The starting design was a 93-residue helical minibinder set against a largely helical face of a plasmid stabilization protein from Bacteroidota.

Target sequence: MKIKPFSTELSDEAEADFDKSYEFYYQDSPKVADTLFIRINLSFENIKQNPKSFPVAHKDVRKYVVKKFPFVIYYRIVDAVIQVAAIFHTSRNSEIWDERI

Starting binder: MSFLAEGRPALDRAAEEAVRELRGRADLDSEEGWAEVREVVYRHAKRVMPELTAGNFIGIAAIVVLVLSGREPTEDDWRLASRFARRREAANQ

Folding the sequences together gives this model.
């Protein structure tokens, strides 16, 4: 039939990462927080379109740098699923190996 | 039942109309261009859903921006937009 598209799944920890980041920006400006939301959704789409084109950060985990915001999406590919493990501020890169992978 | 799931067909049409109005002239990297996108999306979405919520609005806006960036939205894209929209609704309560 047709090629099955990738889907995106966030771990509980990755969803918490987003919520904390969204709330942080919301305090200053709901518009900026909404822009972060939109940029993250665009990032998921970019990953789904070319899931193997972004650098490997550790083992089978890849990283995608969010445009215009200091955040990195860490994900792995399992079959046709993009499994998002973390959405970290760029200052936290070293924590991912010890806590989530 | 999610908020976007109940209104999705009408919101799909509103998103398509917003894209048609903005195609070829939207500047997603400037503040002025972003403000125009938000205004156009709001107008079309409010017309089809007079009780438009902030969550519904931002969910549609995410889809419109995705299409203006040269992508075709999938069911997964709508599912994610709905999920984040519900979180915004919860935060406002």
């Amino acid at each position: 039939m047709k090629i099955k598209p990738f889907s995106t799944e966030l771990s509980d920890e990755a969803e918490a990462d987003f919520d904390k980041s969204y709330e942080f920006y919301y305090q200053d400006s709901p518009k900026v927080a909404d822009t972060l939301f939109i940029r993250i959704n665009l990032s998921f789409e970019n990953i789904k379109q070319n899931p193997k084109s972004f650098p490997v950060a550790h083992k089978d985990v890849r990283k995608y740098v969010v445009k215009k915001f200091p955040f990195v999406i860490y994900y792995r590919i399992v079959d046709a699923v993009i499994q998002v493990a973390a959405i970290f501020h760029t200052s936290r890169n070293s924590e991912i190996w010890d806590e989530r992978i | 039942m999610s908020f976007l799931a109940e209104g999705r067909p009408a919101l799909d049409r509103a998103a398509e109309e917003a894209v048609r109005e903005l195609r070829g002239r939207a500047d997603l990297d400037s503040e002025e261009g972003w403000a125009e996108v938000r205004e156009v999306v709001y107008r079309h979405a409010k017309r089809v859903m007079p009780e438009l919520t902030a969550g519904n609005f931002i969910g549609i806006a995410a889809i419109v921006v995705l299409v203006l960036s040269g992508r075709e939205p999938t069911e997964d894209d709508w599912r994610l937009a709905s999920r984040f929209a519900r979180r915004r609704e919860a935060a406002n309560q």

Binder helices 2 and 3 covered a hydrophobic patch formed by target F37, I38 and L42. Helix 4 ran from the target strand at S7 and T8 to the acidic target residues E15 and D19. All structures and outcomes were computed predictions, with nothing measured in a laboratory. Each step mutated the parent sequence, meaning the best binder up to that point.

The first step, L80P, replaced a helix 4 leucine that rested against target T8 and F44. The mutation was predicted to be highly unfavorable for binding. No reliable bound structure emerged, probably because proline, lacking an amide hydrogen, disturbed the helix while also removing the leucine's packing.

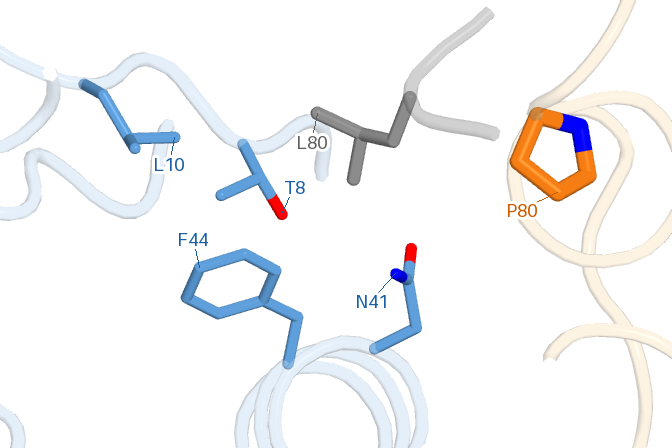
L80P overlaid on the parent's pose near target T8, L10, N41 and F44, with the old side chain gray, the new one orange and target residues blue. Dashes in these pictures mark polar contacts in a single prediction; the text follows the consensus of the predictions, so the two can differ.

L66Y changed a helix 3 leucine lying against target L42 and E45. As a result, much of the predicted affinity was lost. The binder could not be placed with confidence, suggesting that the site had too little room for an aromatic ring.

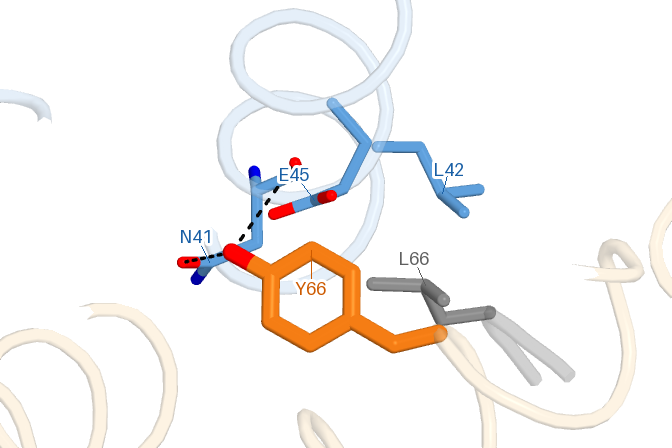
L66Y beside target N41, L42 and E45.

R71M altered a loop arginine that touched target E45 and hydrogen-bonded to target N46. Predicted binding improved, and the mutation entered the parent sequence. Methionine kept the E45 contact without the hydrogen bond, so nonpolar packing may have mattered more here than charge.

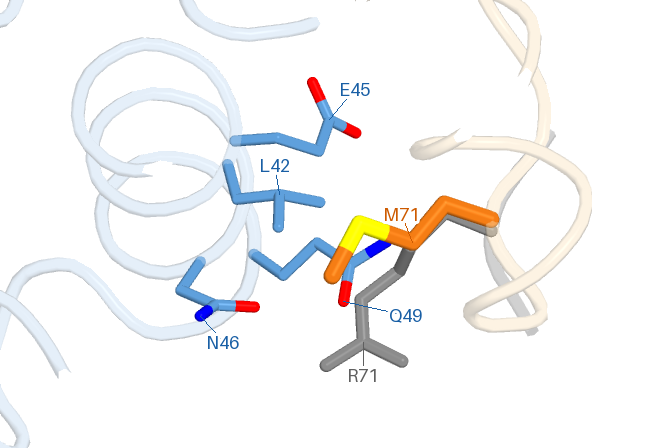
R71M with target L42, E45, N46 and Q49.

D76G and R88T were made together in helix 4. D76 had touched target S7, hydrogen-bonded to the target T8 backbone and formed a salt bridge with target K48, while R88 had lain against target Y22 and paired with target E23. Modelled engagement was sharply reduced relative to the parent sequence. No dependable pose remained, and either mutation could have been responsible.

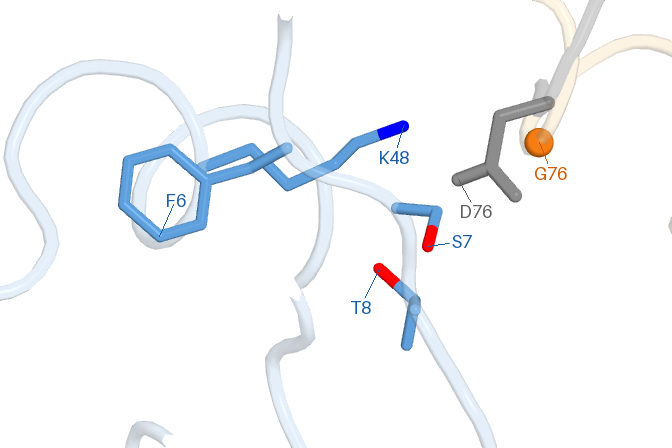
D76G overlaid on the parent's pose near target F6, S7, T8 and K48.

D76A removed the same aspartate from target S7, T8 and K48, this time alone. Compared with the parent sequence, the variant ranked far lower for predicted binding. Its placement was also uncertain. Since alanine suits helices, the missing carboxylate was the likely cause.

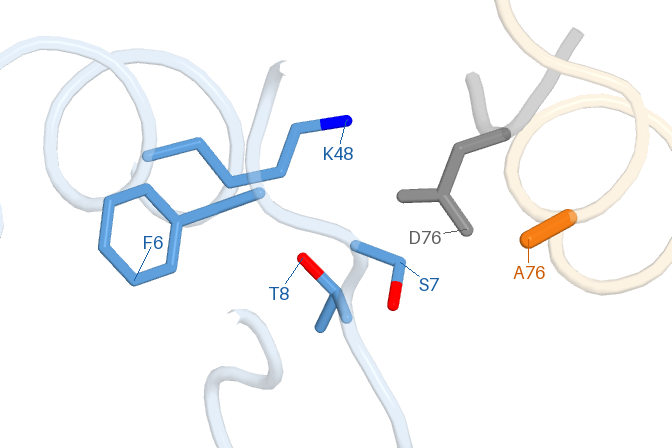
D76A beside target F6, S7, T8 and K48.

A62D replaced a helix 3 alanine that sat against target F37 and N41. In this variant, the binder's modelled hold on the target was far weaker. No convincing complex formed, plausibly because burying a charge beside a phenyl ring costs it its surrounding water.

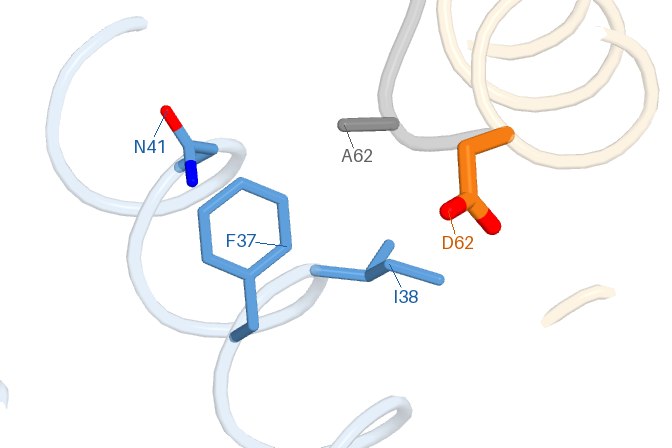
A62D overlaid on the parent's pose near target F37, I38 and N41.

R88D reversed the charge of the residue that met target Y22 and E23. It was computed to be unfavorable for binding. The pose became unreliable, perhaps because attraction to E23 had turned into repulsion.

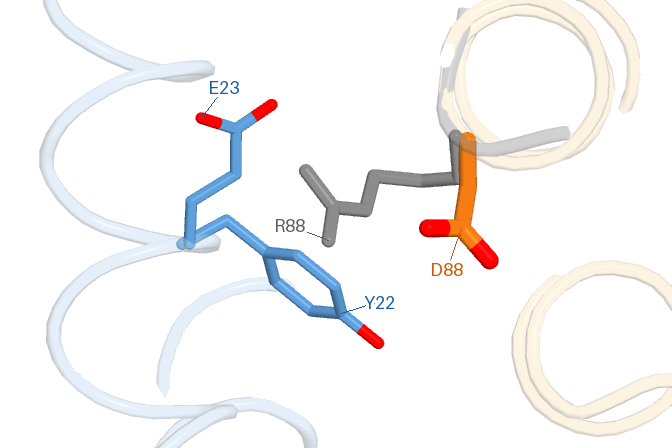
R88D with target Y22 and E23.

W34M and A62L together changed a helix 2 tryptophan on target T35 and I38 and the alanine on target F37 and N41. Considerable predicted affinity was gained, and both mutations were carried forward. Each new side chain kept its predecessor's partners. Elsewhere, binder D29 traded a salt bridge with target R39 for a backbone hydrogen bond to target K68, and binder L80 gained contact with target F44. Leucine may have filled space while flexible methionine eased the fit, but their contributions were not separated.

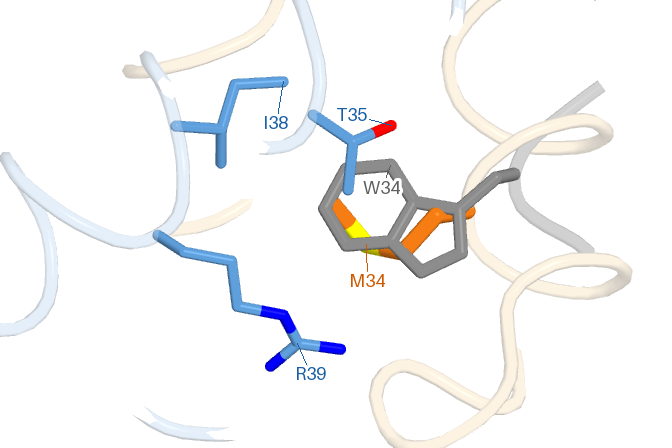
W34M beside target T35, I38 and R39.

L66A shortened the leucine that now rested on target E45. Predicted binding deteriorated. Alanine only grazed target L42. Together with the tyrosine result, this suggested a site suited to a medium-sized side chain.

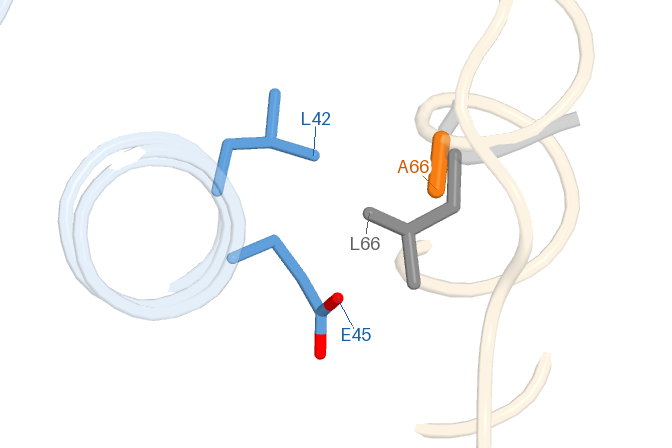
L66A with target L42 and E45.

S30K replaced a loop serine in marginal contact with target R39. Computed engagement was comparable to that of the parent sequence, which was retained. The lysine found no lasting partner and probably faced solvent.

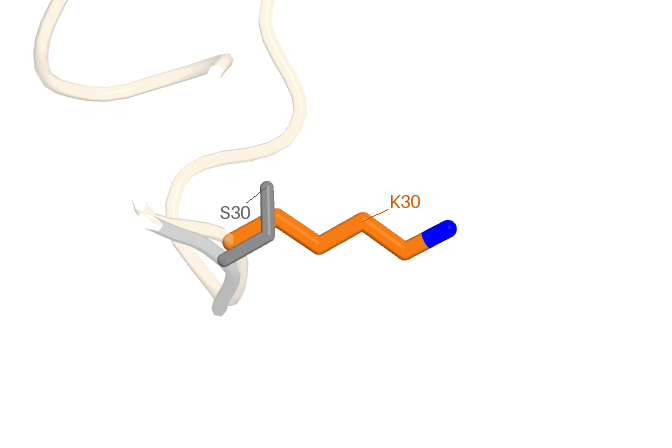
S30K, with no target residue near enough to draw.

R83Y replaced a helix 4 arginine that formed a salt bridge with target E15. Against the parent sequence, the variant ranked lower for predicted binding. Tyrosine touched and hydrogen-bonded to E15, but a neutral group was probably a poor substitute for the charge. Binder L80, F84 and R87 also lost some packing, although F84 reached target L10.

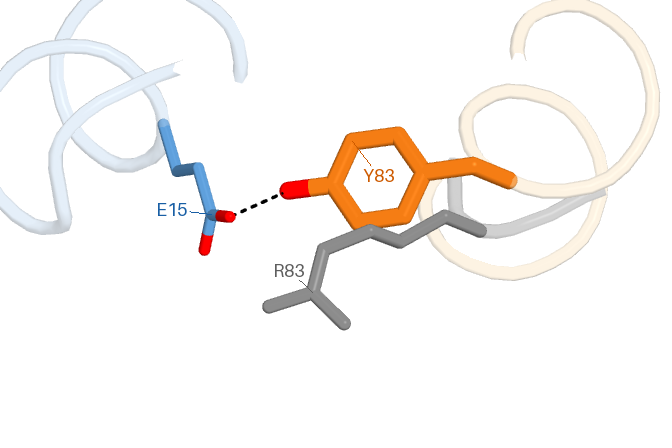
R83Y beside target E15.

L66I and R87Y changed the leucine on target E45 and an arginine that bridged target E15 and D19. The binder's predicted hold was weaker. Isoleucine still touched E45, whereas tyrosine lay against target D19 and Y22 and hydrogen-bonded to target E23, which lost its pairing with binder R88. The missing salt bridges offered a plausible reason, though isoleucine may have contributed.

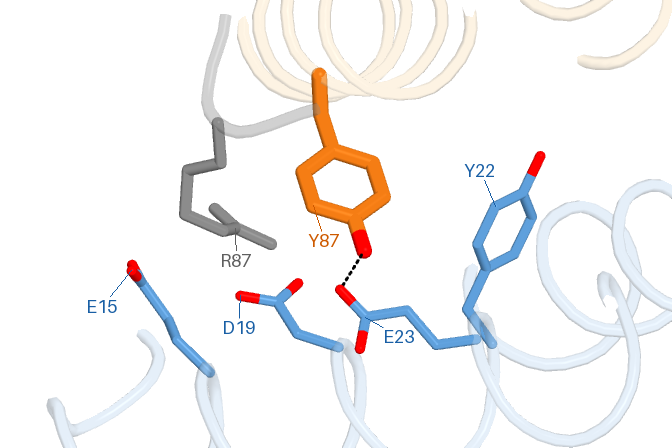
R87Y with target E15, D19, Y22 and E23.

L28E and L62V altered a loop residue with a backbone hydrogen bond to target R39 and the leucine on target F37 and N41. The pair was unfavorable for modelled binding. Both positions kept those contacts, and valine added target I38, so local contacts did not explain the decline. Farther away, amid other shifts, binder R88 again lost its salt bridge.

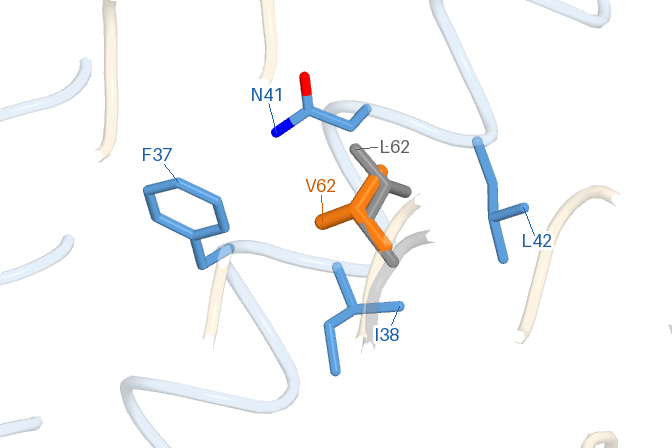
L62V among target F37, I38, N41 and L42.

I58P replaced a helix 3 isoleucine that touched target D34, F37 and I38. Predicted affinity was gained, and the proline joined the parent sequence. It nestled against target Y22 and F37, while binder R38 formed a salt bridge with target D34 and binder E39 reached target K31. Binder L66 lost its contact with target E45. Position 58 probably lay near the start of its helix, where proline is well tolerated, and the compact ring may have let the binder settle differently.

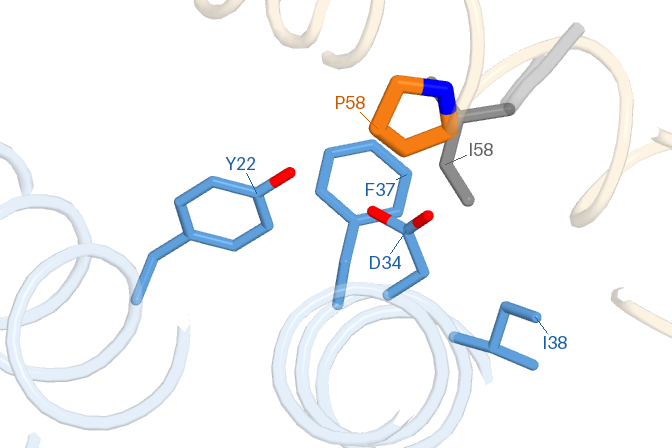
I58P with target Y22, D34, F37 and I38.

D29V and D77F removed two aspartates. D29 had made a salt bridge with target K67 and a backbone hydrogen bond to target K68, while D77 had sat near the like charge of target E45. Predicted binding deteriorated greatly. Valine made a backbone hydrogen bond to target R39 instead, and phenylalanine scarcely reached E45. The lost loop contacts may have outweighed any relief of repulsion, but neither mutation was tested alone.

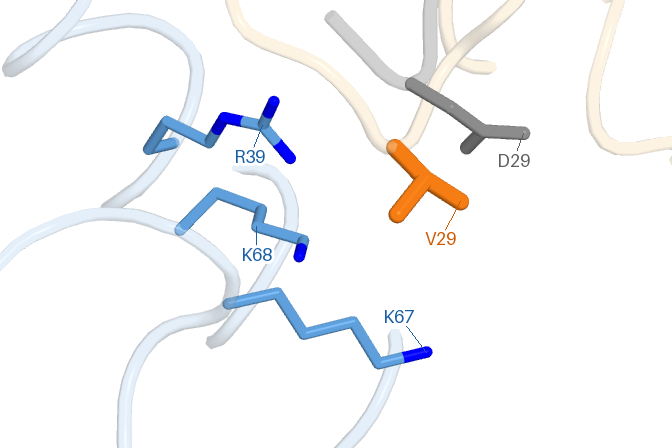
D29V near target R39, K67 and K68.

R38F and R83Y replaced two arginines, the first touching target K31 and pairing with target D34, the second pairing with target E15. Modelled engagement fell far below that of the parent sequence. Phenylalanine lay on target D34, T35 and I38, and tyrosine again hydrogen-bonded to E15, but both salt bridges were gone. R83Y had been harmful alone in an earlier parent, so R38F could not be assigned the whole loss.

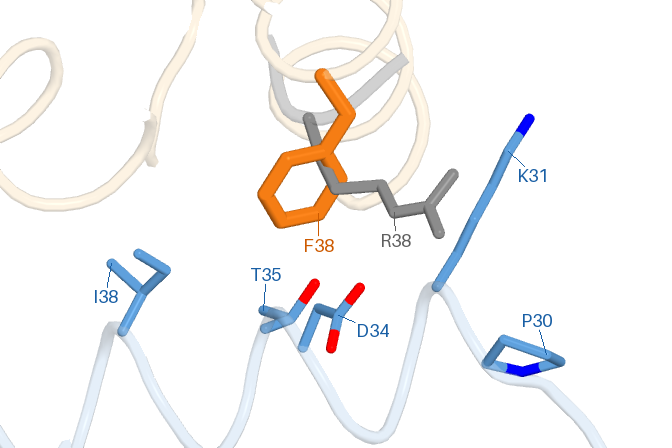
R38F with target P30, K31, D34, T35 and I38.

F84I changed a helix 4 phenylalanine seated among target F18, Y22 and F37. Beside the parent sequence, the variant ranked far lower for predicted binding. Isoleucine touched the same residues, but binder R38, E39 and A54 lost packing elsewhere. The flat ring may have fitted this aromatic cluster in a way that positioned the rest of the binder.

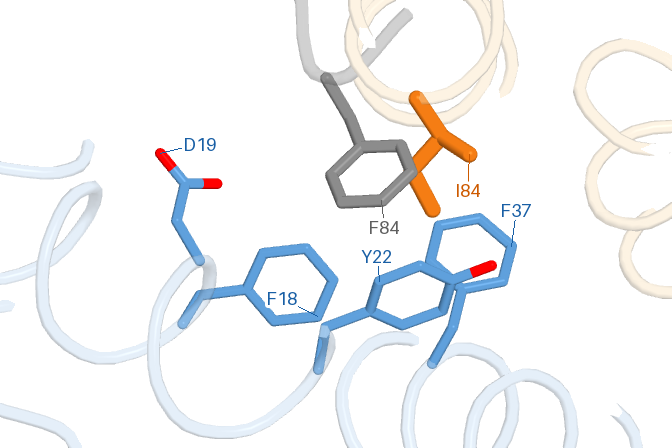
F84I among target F18, D19, Y22 and F37.

The best design carried W34M, I58P, A62L and R71M. Its interface was confidently modelled, and its predicted binding was far better than that of the starting design.

Final binder: MSFLAEGRPALDRAAEEAVRELRGRADLDSEEGMAEVREVVYRHAKRVMPELTAGNFPGIALIVVLVLSGMEPTEDDWRLASRFARRREAANQ

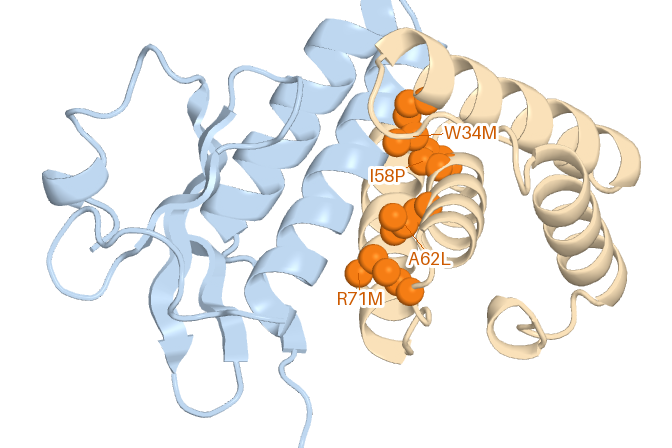
The final complex, with the target pale blue, the binder pale orange and side chains that differ from the start as orange spheres.

The predictions favored a nonpolar center over target F18, Y22, F37 and I38, with an aromatic ring at binder position 84, proline at 58, and leucine at 62 combined with methionine at 34. Toward target F44 and E45, they preferred leucine at binder positions 66 and 80 and methionine at 71.

Around that center they favored complementary charges: binder D76 facing target K48 and the neighboring strand, and binder R83 and R88 facing target E15 and E23. Binder D29, R38 and R87 fitted the same pattern, though only paired mutations tested them. The changes to avoid, by these predictions, were proline at 80, a negative charge at 62, a much larger or smaller residue at 66, isoleucine in place of the ring at 84, and the exchange of helix 4 salt bridges for neutral contacts.